Biochemist: The binder is a nanobody, and the target is an AP2-like integrase N-terminal domain-containing protein from Phytohabitans, possibly just one domain of it.

Target: MARLAKLVEQANLISHEPIPGTPGVLVQVQLHHDRDRGWWEVTARETRGDRRKTQQRYQSEQEAQEVLGRVYALYEGQGRWEVQNYRER

Starting nanobody: EVQLVESGGGLVQPGGSLRLSCAASGFPIKDNNSSWVRQAPGKGLEWVSYINSSTGRTNYADSVKGRFTISRDNSKNTLYLQMNSLRAEDTASYYCARARTGNAPFAVWGQGTLVTVSS

Predicted complex (target, then binder):
């Protein structure tokens, strides 16, 4: 499926406890905005275990940003977030 | 149905202590990483403490190290936060949260319990 949504924000959780031979990034989170369909999509990708991908759509940026804030706060004890913002591109 | 309910908040003087509880239902606390997160009035969310379900390893924000202790009682399916040497800057609503997404898209959160540290 061709992706028409714009990447607005991306964050990588860098593990505090590196394990040789495994990725140092535990979770990648992305926020996309689909201008044509009007929704905001949060995607989380785990790099260990089942390597689960989770996606959820919201009708407003405020809802999506609230979810991002909760995810950032929740996982902070396991690593350090490196966040990139693409809103002005 | 998965639920987390916080309790134990209240008004306490600087230097005092409180123990917060987080009762879990719908899942075993021993099988899930757990965190405490707080939100001071008018501010954003701040991570406080974490316990790994598999290893029992704990971690703390620098602002609370040496004063707060996370623990759990698996027989009661309950997570705890012992808070000692409380300071005015610890005033916040405290939330417990399941750190692992599991089958849910994101975290499960409680409704919070208010801690006020004031003279």
């Amino acid at each position: 499926m061709a992706r028409l949504a714009k990447l607005v924000e991306q964050a990588n959780l860098i593990s505090h406890e590196p394990i040789p031979g495994t990725p140092g990034v535990l979770v990648q989170v992305q926020l996309h905005h689909d201008r044509d369909r009007g929704w905001w999509e949060v995607t989380a990708r785990e790099t260990r275990g089942d390597r689960r991908k989770t996606q959820q759509r919201y009708q407003s940026e405020q809802e999506a940003q609230e979810v991002l804030g909760r995810v950032y706060a929740l996982y902070e004890g396991q690593g350090r977030w490196e966040v990139q913002n693409y809103r002005e591109r | 149905e998965v639920q987390l309910v916080e309790s134990g908040g209240g008004l306490v003087q600087p230097g005092g202590s409180l123990r917060l509880s987080c009762a879990a239902s719908g899942f075993p606390i021993k099988d899930n990483n757990s965190s405490w997160v707080r939100q001071a009035p008018g501010k954003g969310l701040e991570w406080v403490s974490y316990i790994n379900s598999s290893t029992g390893r704990t971690n703390y924000a620098d602002s609370v190290k040496g004063r707060f202790t996370i623990s759990r009682d698996n027989s009661k399916n309950t997570l705890y936060l012992q808070m000692n040497s409380l300071r005015a800057e610890d005033t916040a609503s405290y939330y417990c949260a399941r750190a692992r997404t599991g089958n849910a898209p994101f975290a499960v959160w409680g409704q919070g319990t208010l801690v006020t540290v004031s003279s």

How does the starting design sit?

Structural biologist: Every structure and binding effect here is predicted, not measured. Numbering is sequential along each chain, with no antibody scheme. The nanobody's framework residues Val37, Leu45, Trp47 and Trp109 lie against a target helix, at Arg70, Ala73, Glu76 and Gly77. Its Ser35 and Asn59 hydrogen-bond to that helix's backbone, while in CDR2, Tyr50 meets target Gln78 and Arg57 forms a salt bridge with target Glu17. CDR3 spans the helix and the neighbouring strands, with Phe106 touching both.

Biochemist: What does A107L do? That CDR3 alanine rests on the target's Leu74.

Structural biologist: Computed binding goes up, making this the best design so far, on which further mutations are built. Leu107 lies against target Arg70, perhaps using the nonpolar stem of its side chain. The binder's Thr101 also gains packing on target Ala44, Glu46 and Arg52, so the benefit may come partly from the loop resettling.

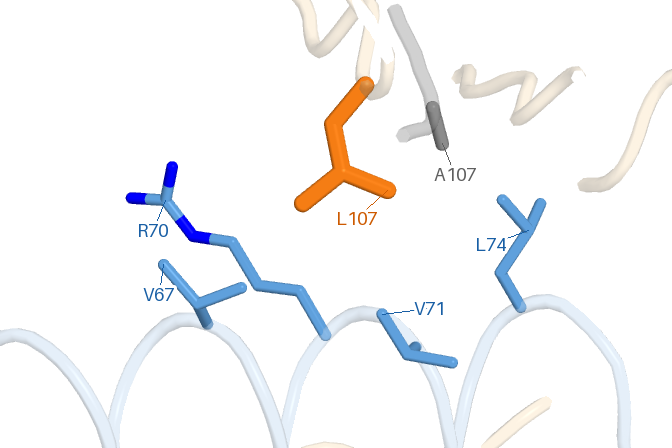
A107L beside target Val67, Arg70, Val71 and Leu74, with the old side chain gray, the new one orange and target residues blue. The close-ups each come from a single predicted structure, whose polar contacts are dashed; a bond that most other predictions lack is treated as absent in the text.

Biochemist: Take A99P/T101L/A104G, all in CDR3. Ala99 touches target Leu74 and Tyr75, Thr101 has that packing plus a hydrogen bond to target Glu46, and Ala104 has no lasting partner.

Structural biologist: The combination is expected to reduce affinity and is dropped. Pro99 keeps the alanine's packing, Leu101 touches only target Glu46, and Gly104 grazes target Gln56. Proline and glycine both alter backbone preferences, so the loop may be reshaped, but no single mutation can be blamed.

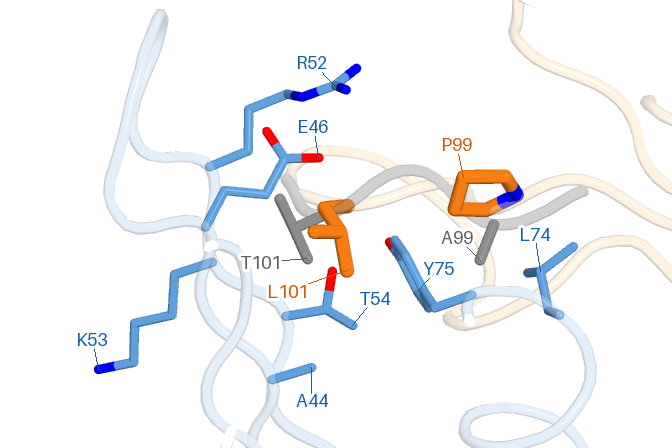
T101L and A99P among target Ala44, Glu46, Arg52, Thr54, Leu74 and Tyr75.

Biochemist: And Y50L/R57H/R100D? Tyr50 and Arg57 hold target Gln78 and Glu17, while CDR3's Arg100 sits near the like-charged target Arg52.

Structural biologist: Computed binding goes down, and the nanobody docks differently. Leu50 and His57 find no stable partners, and Asp100 lies against target Thr54. Losing both CDR2 contacts plausibly outweighs any relief of repulsion. These mutations are left behind.

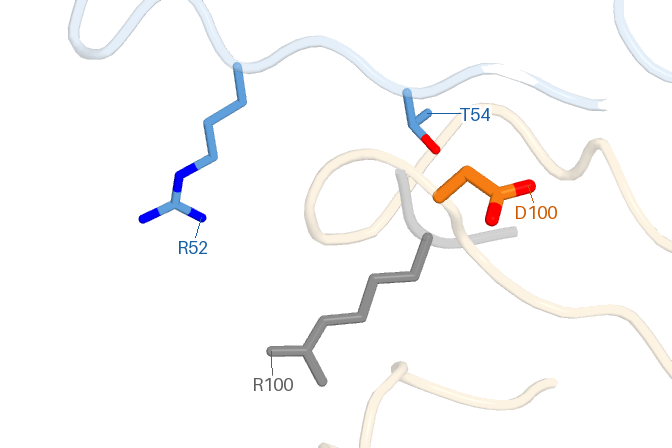
R100D with target Arg52 and Thr54.

Biochemist: What about T101V, at the threonine that hydrogen-bonds to target Glu46?

Structural biologist: It is expected to enhance affinity and becomes the best design so far. Valine swaps the hydroxyl for a methyl, giving up that bond, but keeps the packing and extends it to target Arg45 and Lys53. The binder's Ala97 also meets target Leu74. Despite its charged residues, this patch seems to reward nonpolar contact.

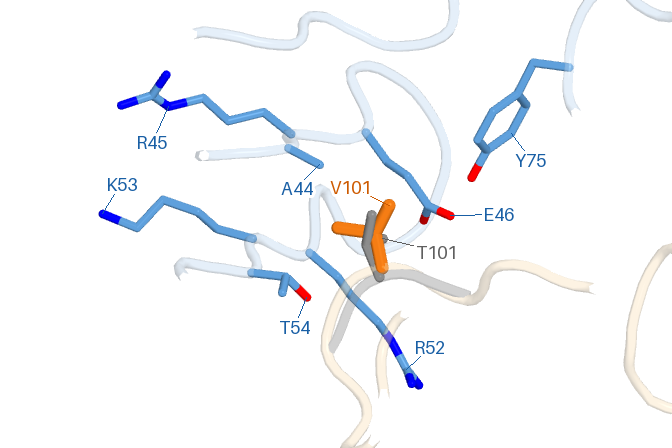
T101V among target Ala44, Arg45, Glu46, Arg52, Lys53, Thr54 and Tyr75.

Biochemist: How does P105D fare? This CDR3 proline makes no regular contact with the target.

Structural biologist: Computed binding is essentially unchanged, so the proline stays. Asp105 finds no partner either, and the binder's Leu107 shifts from target Arg70 to Val71. The side chain probably faces solvent, where a charge costs little.

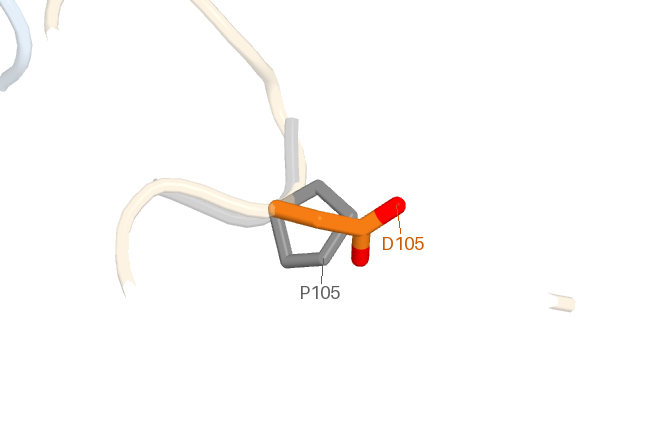
P105D, with no target residue near enough to be drawn.

Biochemist: Suppose A99P comes alone, at the alanine against target Leu74 and Tyr75.

Structural biologist: That is expected to reduce affinity greatly, and Ala99 is retained. Proline touches the same two residues, but the binder's Val101 loses target Ala44 and Arg45, and its Ala97 loses target Leu74. New hydrogen bonds from CDR1 and CDR2 don't compensate. The rigid ring probably bends CDR3 out of its fit.

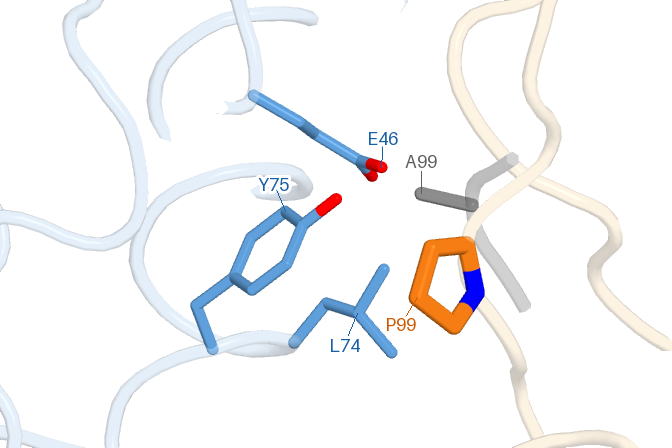
A99P near target Glu46, Leu74 and Tyr75.

Biochemist: Consider G102K/F106P/L107G in CDR3. Gly102's backbone hydrogen-bonds to target Thr54, Phe106 nestles among target Ala44, Thr54 and Val71, and Leu107 touches target Arg70.

Structural biologist: Computed binding goes down sharply, so none is kept. Lys102 lies against target Arg52 without the glycine's bond, Pro106 moves to target Arg70, and Gly107 only brushes target Leu74. Removing the aromatic ring between helix and strands is a likely cost, though the three effects can't be separated.

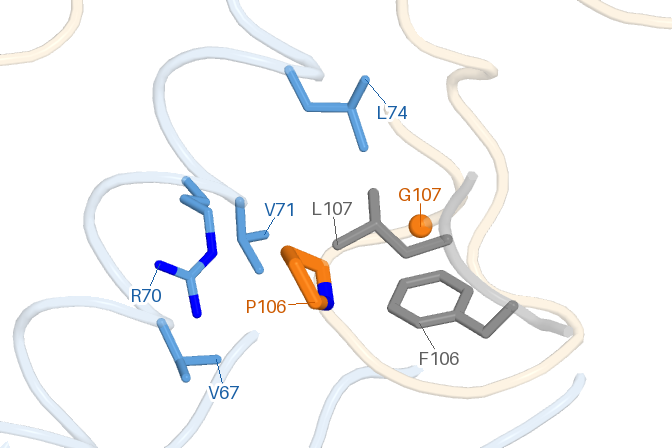
F106P and L107G near target Val67, Arg70, Val71 and Leu74, with the old binder laid onto the new pose.

Biochemist: What happens with A104G by itself? The alanine has no consistent target contact.

Structural biologist: A large drop in computed binding, so alanine stays. Glycine has no partner either, while the binder's Leu45 and Ala99 lose their packing on target Ala73 and Leu74. Local contacts don't explain a loss this size; added loop flexibility might.

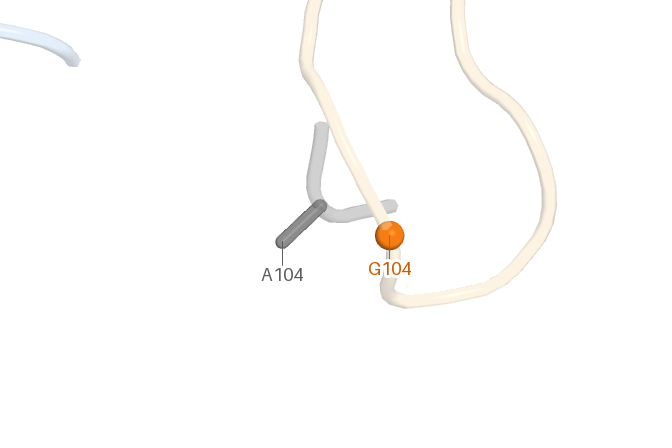
A104G, with no target residue close enough to appear.

Biochemist: And its neighbour, N103F? The asparagine just skims target Arg52 and Thr54.

Structural biologist: This variant is expected to reduce affinity substantially and is discarded. The ring barely reaches target Thr54, and the binder's Leu45 and Leu107 lose their helix contacts. Phenylalanine apparently finds no pocket here, and asparagine may suit the loop's shape better.

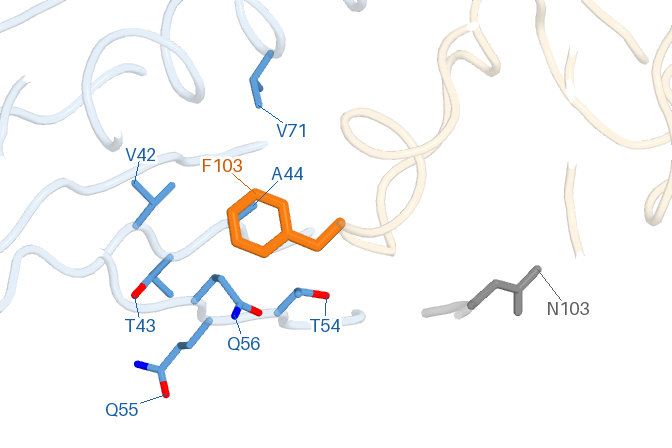
N103F near target Val42, Ala44, Thr54, Gln56 and Val71, with the old binder laid onto the new pose.

Biochemist: How about P28T/V101T/N103K? Pro28 in CDR1 has no steady partner, Val101 covers target Ala44 to Glu46, Arg52 and Lys53, and Asn103 is at the fringe.

Structural biologist: Computed binding goes down, and the best design so far stands. Thr28 and Lys103 add no contacts. Thr101 regains the hydrogen bond to target Glu46 but packs only there and on target Ala44. That fits the earlier preference for valine, although the other mutations may contribute.

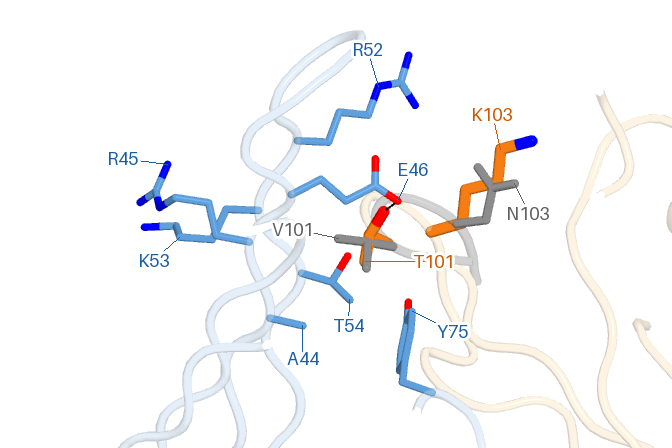
V101T and N103K with target Ala44, Arg45, Glu46, Arg52, Lys53 and Thr54.

Biochemist: What does F106L do, where the ring meets target Ala44, Thr54 and Val71?

Structural biologist: It is expected to reduce affinity, so phenylalanine remains. Leucine keeps both strand contacts and adds a backbone hydrogen bond to target Gln56, but loses Val71 on the target helix. It seems too small to fill the gap as the ring does.

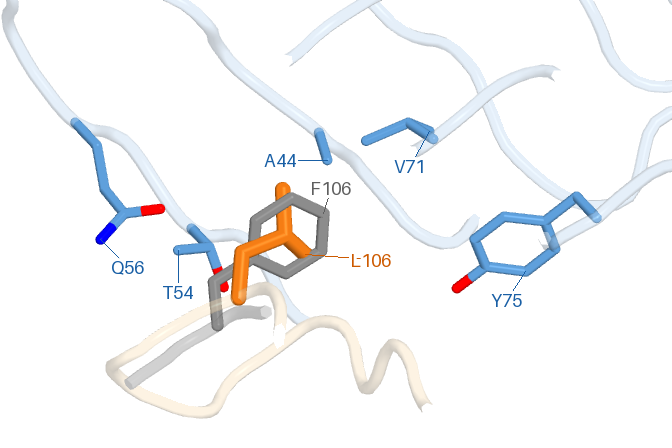
F106L among target Ala44, Thr54, Gln56, Val71 and Tyr75.

Biochemist: Take A97W, at the base of CDR3, where alanine touches target Leu74.

Structural biologist: Computed binding goes down steeply, and the variant is set aside. No reliable binding pose emerges, so its contacts are unknown. Presumably tryptophan is too bulky for a spot so near the helix.

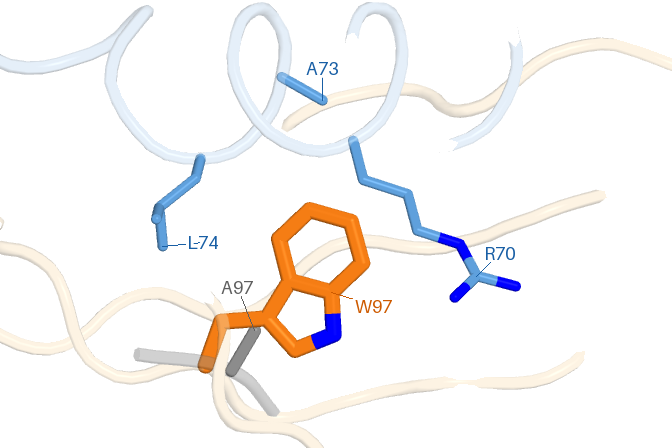
A97W with target Arg70, Ala73 and Leu74.

Biochemist: What about G102R, at the glycine whose backbone bonds to target Thr54?

Structural biologist: Here computed binding goes down, and glycine stays. The bond disappears, Arg102 sits near the positive target Arg52, and the binder's Val101 loses target Ala44. Repulsion may contribute, as may forcing a side chain into this part of the loop.

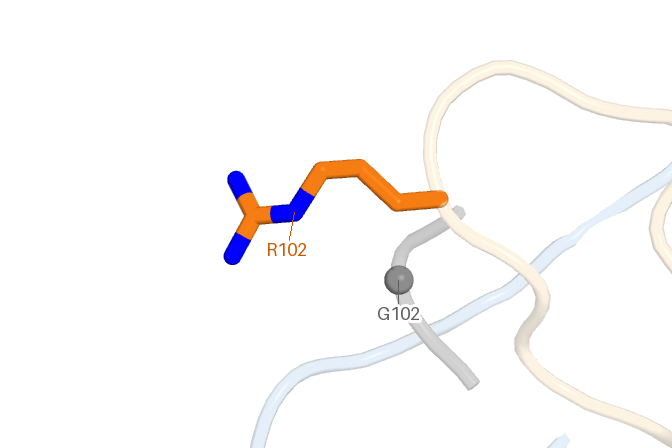
G102R with the old binder laid onto the new pose and no target residue near enough to be drawn.

Biochemist: And G102S, at the same glycine?

Structural biologist: Serine is expected to reduce affinity strongly and isn't kept either. It preserves the bond to target Thr54 and adds one to target Arg52, although the binder's Leu45, Ala97 and Val101 each lose some packing. Since a small neutral residue also fares badly, charge can't be the whole explanation. The loop probably needs a backbone shape that glycine adopts most easily.

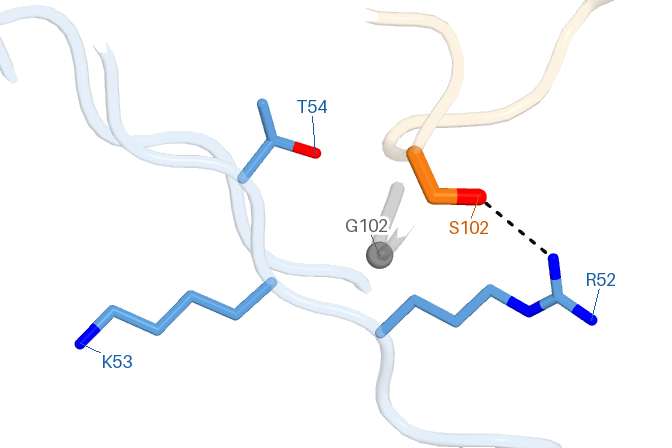
G102S beside target Arg52, Lys53 and Thr54.

Biochemist: Consider S35D/Y50I/R98G. Ser35 in CDR1 hydrogen-bonds to target Leu74's backbone, Tyr50 covers target Gly77 and Gln78, and Arg98 in CDR3 hardly touches target Leu74.

Structural biologist: Computed binding goes down by a wide margin, with no trustworthy pose, and all three are dropped. Aspartate would make a poor partner for a backbone carbonyl, and isoleucine lacks tyrosine's flat face, but these are only guesses at the cause.

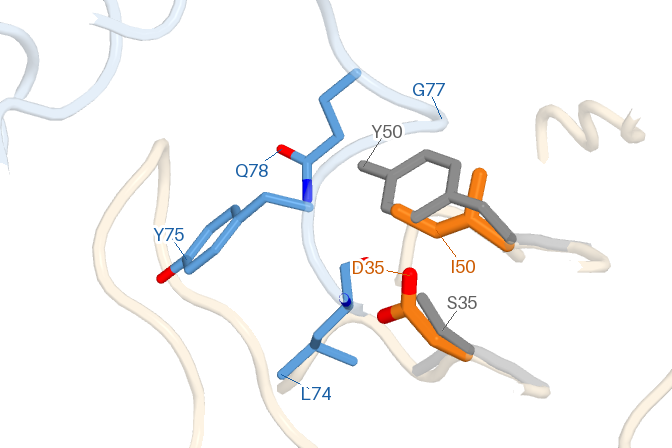
Y50I and S35D near target Leu74, Tyr75, Gly77 and Gln78, with the variant laid onto the earlier design's pose.

Biochemist: How does V101L/P105D/L107G fare? Val101 lies on the target's strands and Arg52, Pro105 has no partner, and Leu107 rests on target Arg70.

Structural biologist: The set is expected to enhance affinity and becomes the best design so far. Leu101 extends its packing to target Thr54 and makes backbone hydrogen bonds to target Glu46 and Arg52. Asp105 makes a backbone bond to target Thr54, Gly107 scarcely touches the helix, and the binder's Arg100 gains a salt bridge with target Asp50. CDR3 seems to settle more closely along the strands. Each new residue appeared earlier without a gain, so the credit belongs to the combination.

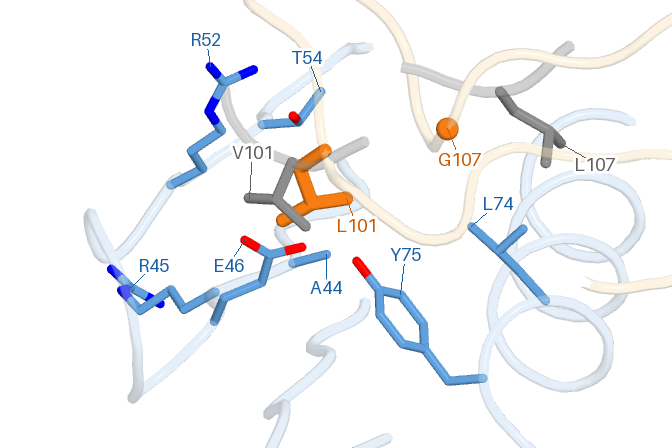
V101L and L107G with target Ala44, Arg45, Glu46, Arg52, Thr54, Leu74 and Tyr75.

Biochemist: And R57N/R98D/F106I? Arg57 pairs with target Glu17, Arg98 is now near target Arg52, and Phe106 contacts target Val42, Ala44, Thr54, Gln56, Val67 and Val71.

Structural biologist: Computed binding goes down, so these aren't adopted. Asn57 replaces the salt bridge with a hydrogen bond, Asp98 just grazes target Leu74, and Ile106 keeps only target Thr54, Val67 and Val71. The binder's Arg100 also loses target Asp50. Thinner packing and lost charge pairs could both contribute.

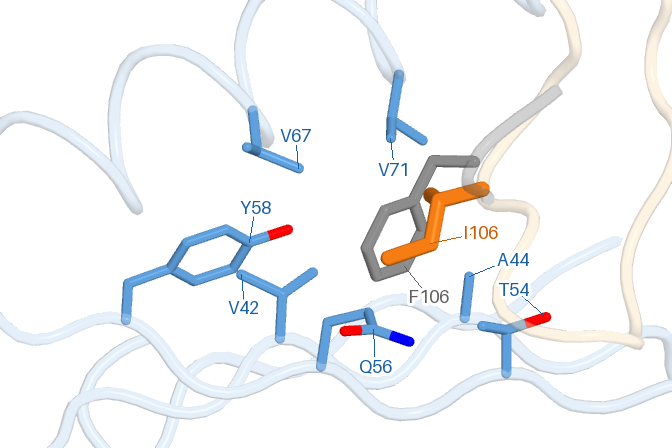
F106I among target Val42, Ala44, Thr54, Gln56, Tyr58, Val67 and Val71.

Biochemist: Which design is best overall?

Structural biologist: The one carrying T101L/P105D/A107G relative to the start. Its computed binding is far higher, and its interface is predicted with confidence.

Final nanobody: EVQLVESGGGLVQPGGSLRLSCAASGFPIKDNNSSWVRQAPGKGLEWVSYINSSTGRTNYADSVKGRFTISRDNSKNTLYLQMNSLRAEDTASYYCARARLGNADFGVWGQGTLVTVSS

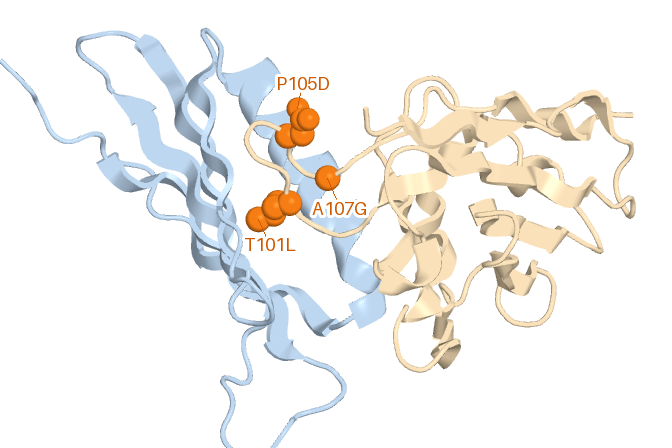
The whole final complex, with the target pale blue, the binder pale orange and side chains that differ from the start as orange spheres.

Biochemist: So what does this target want from a binder?

Structural biologist: The predictions favor gripping its helix and strands together. On the binder, Val37, Leu45, Trp47, Tyr50 and Trp109 cover the helix, Ser35 and Asn59 bond to its backbone, and Arg57 and Arg100 pair with target Glu17 and Asp50, though none of these was mutated alone. CDR3 does best with phenylalanine at 106, between helix and strands, and an aliphatic residue at 101: valine, or leucine when accompanied by Asp105 and Gly107. Position 107 depends on context, since leucine helps in the starting loop.

The predictions also favor keeping Ala97, Ala99, Gly102, Asn103 and Ala104, which probably provide clearance and loop shape. They argue against bulk at 97 or 103, proline at 99, a side chain at 102, glycine at 104 and a smaller residue at 106, even when the mutation brings new hydrogen bonds.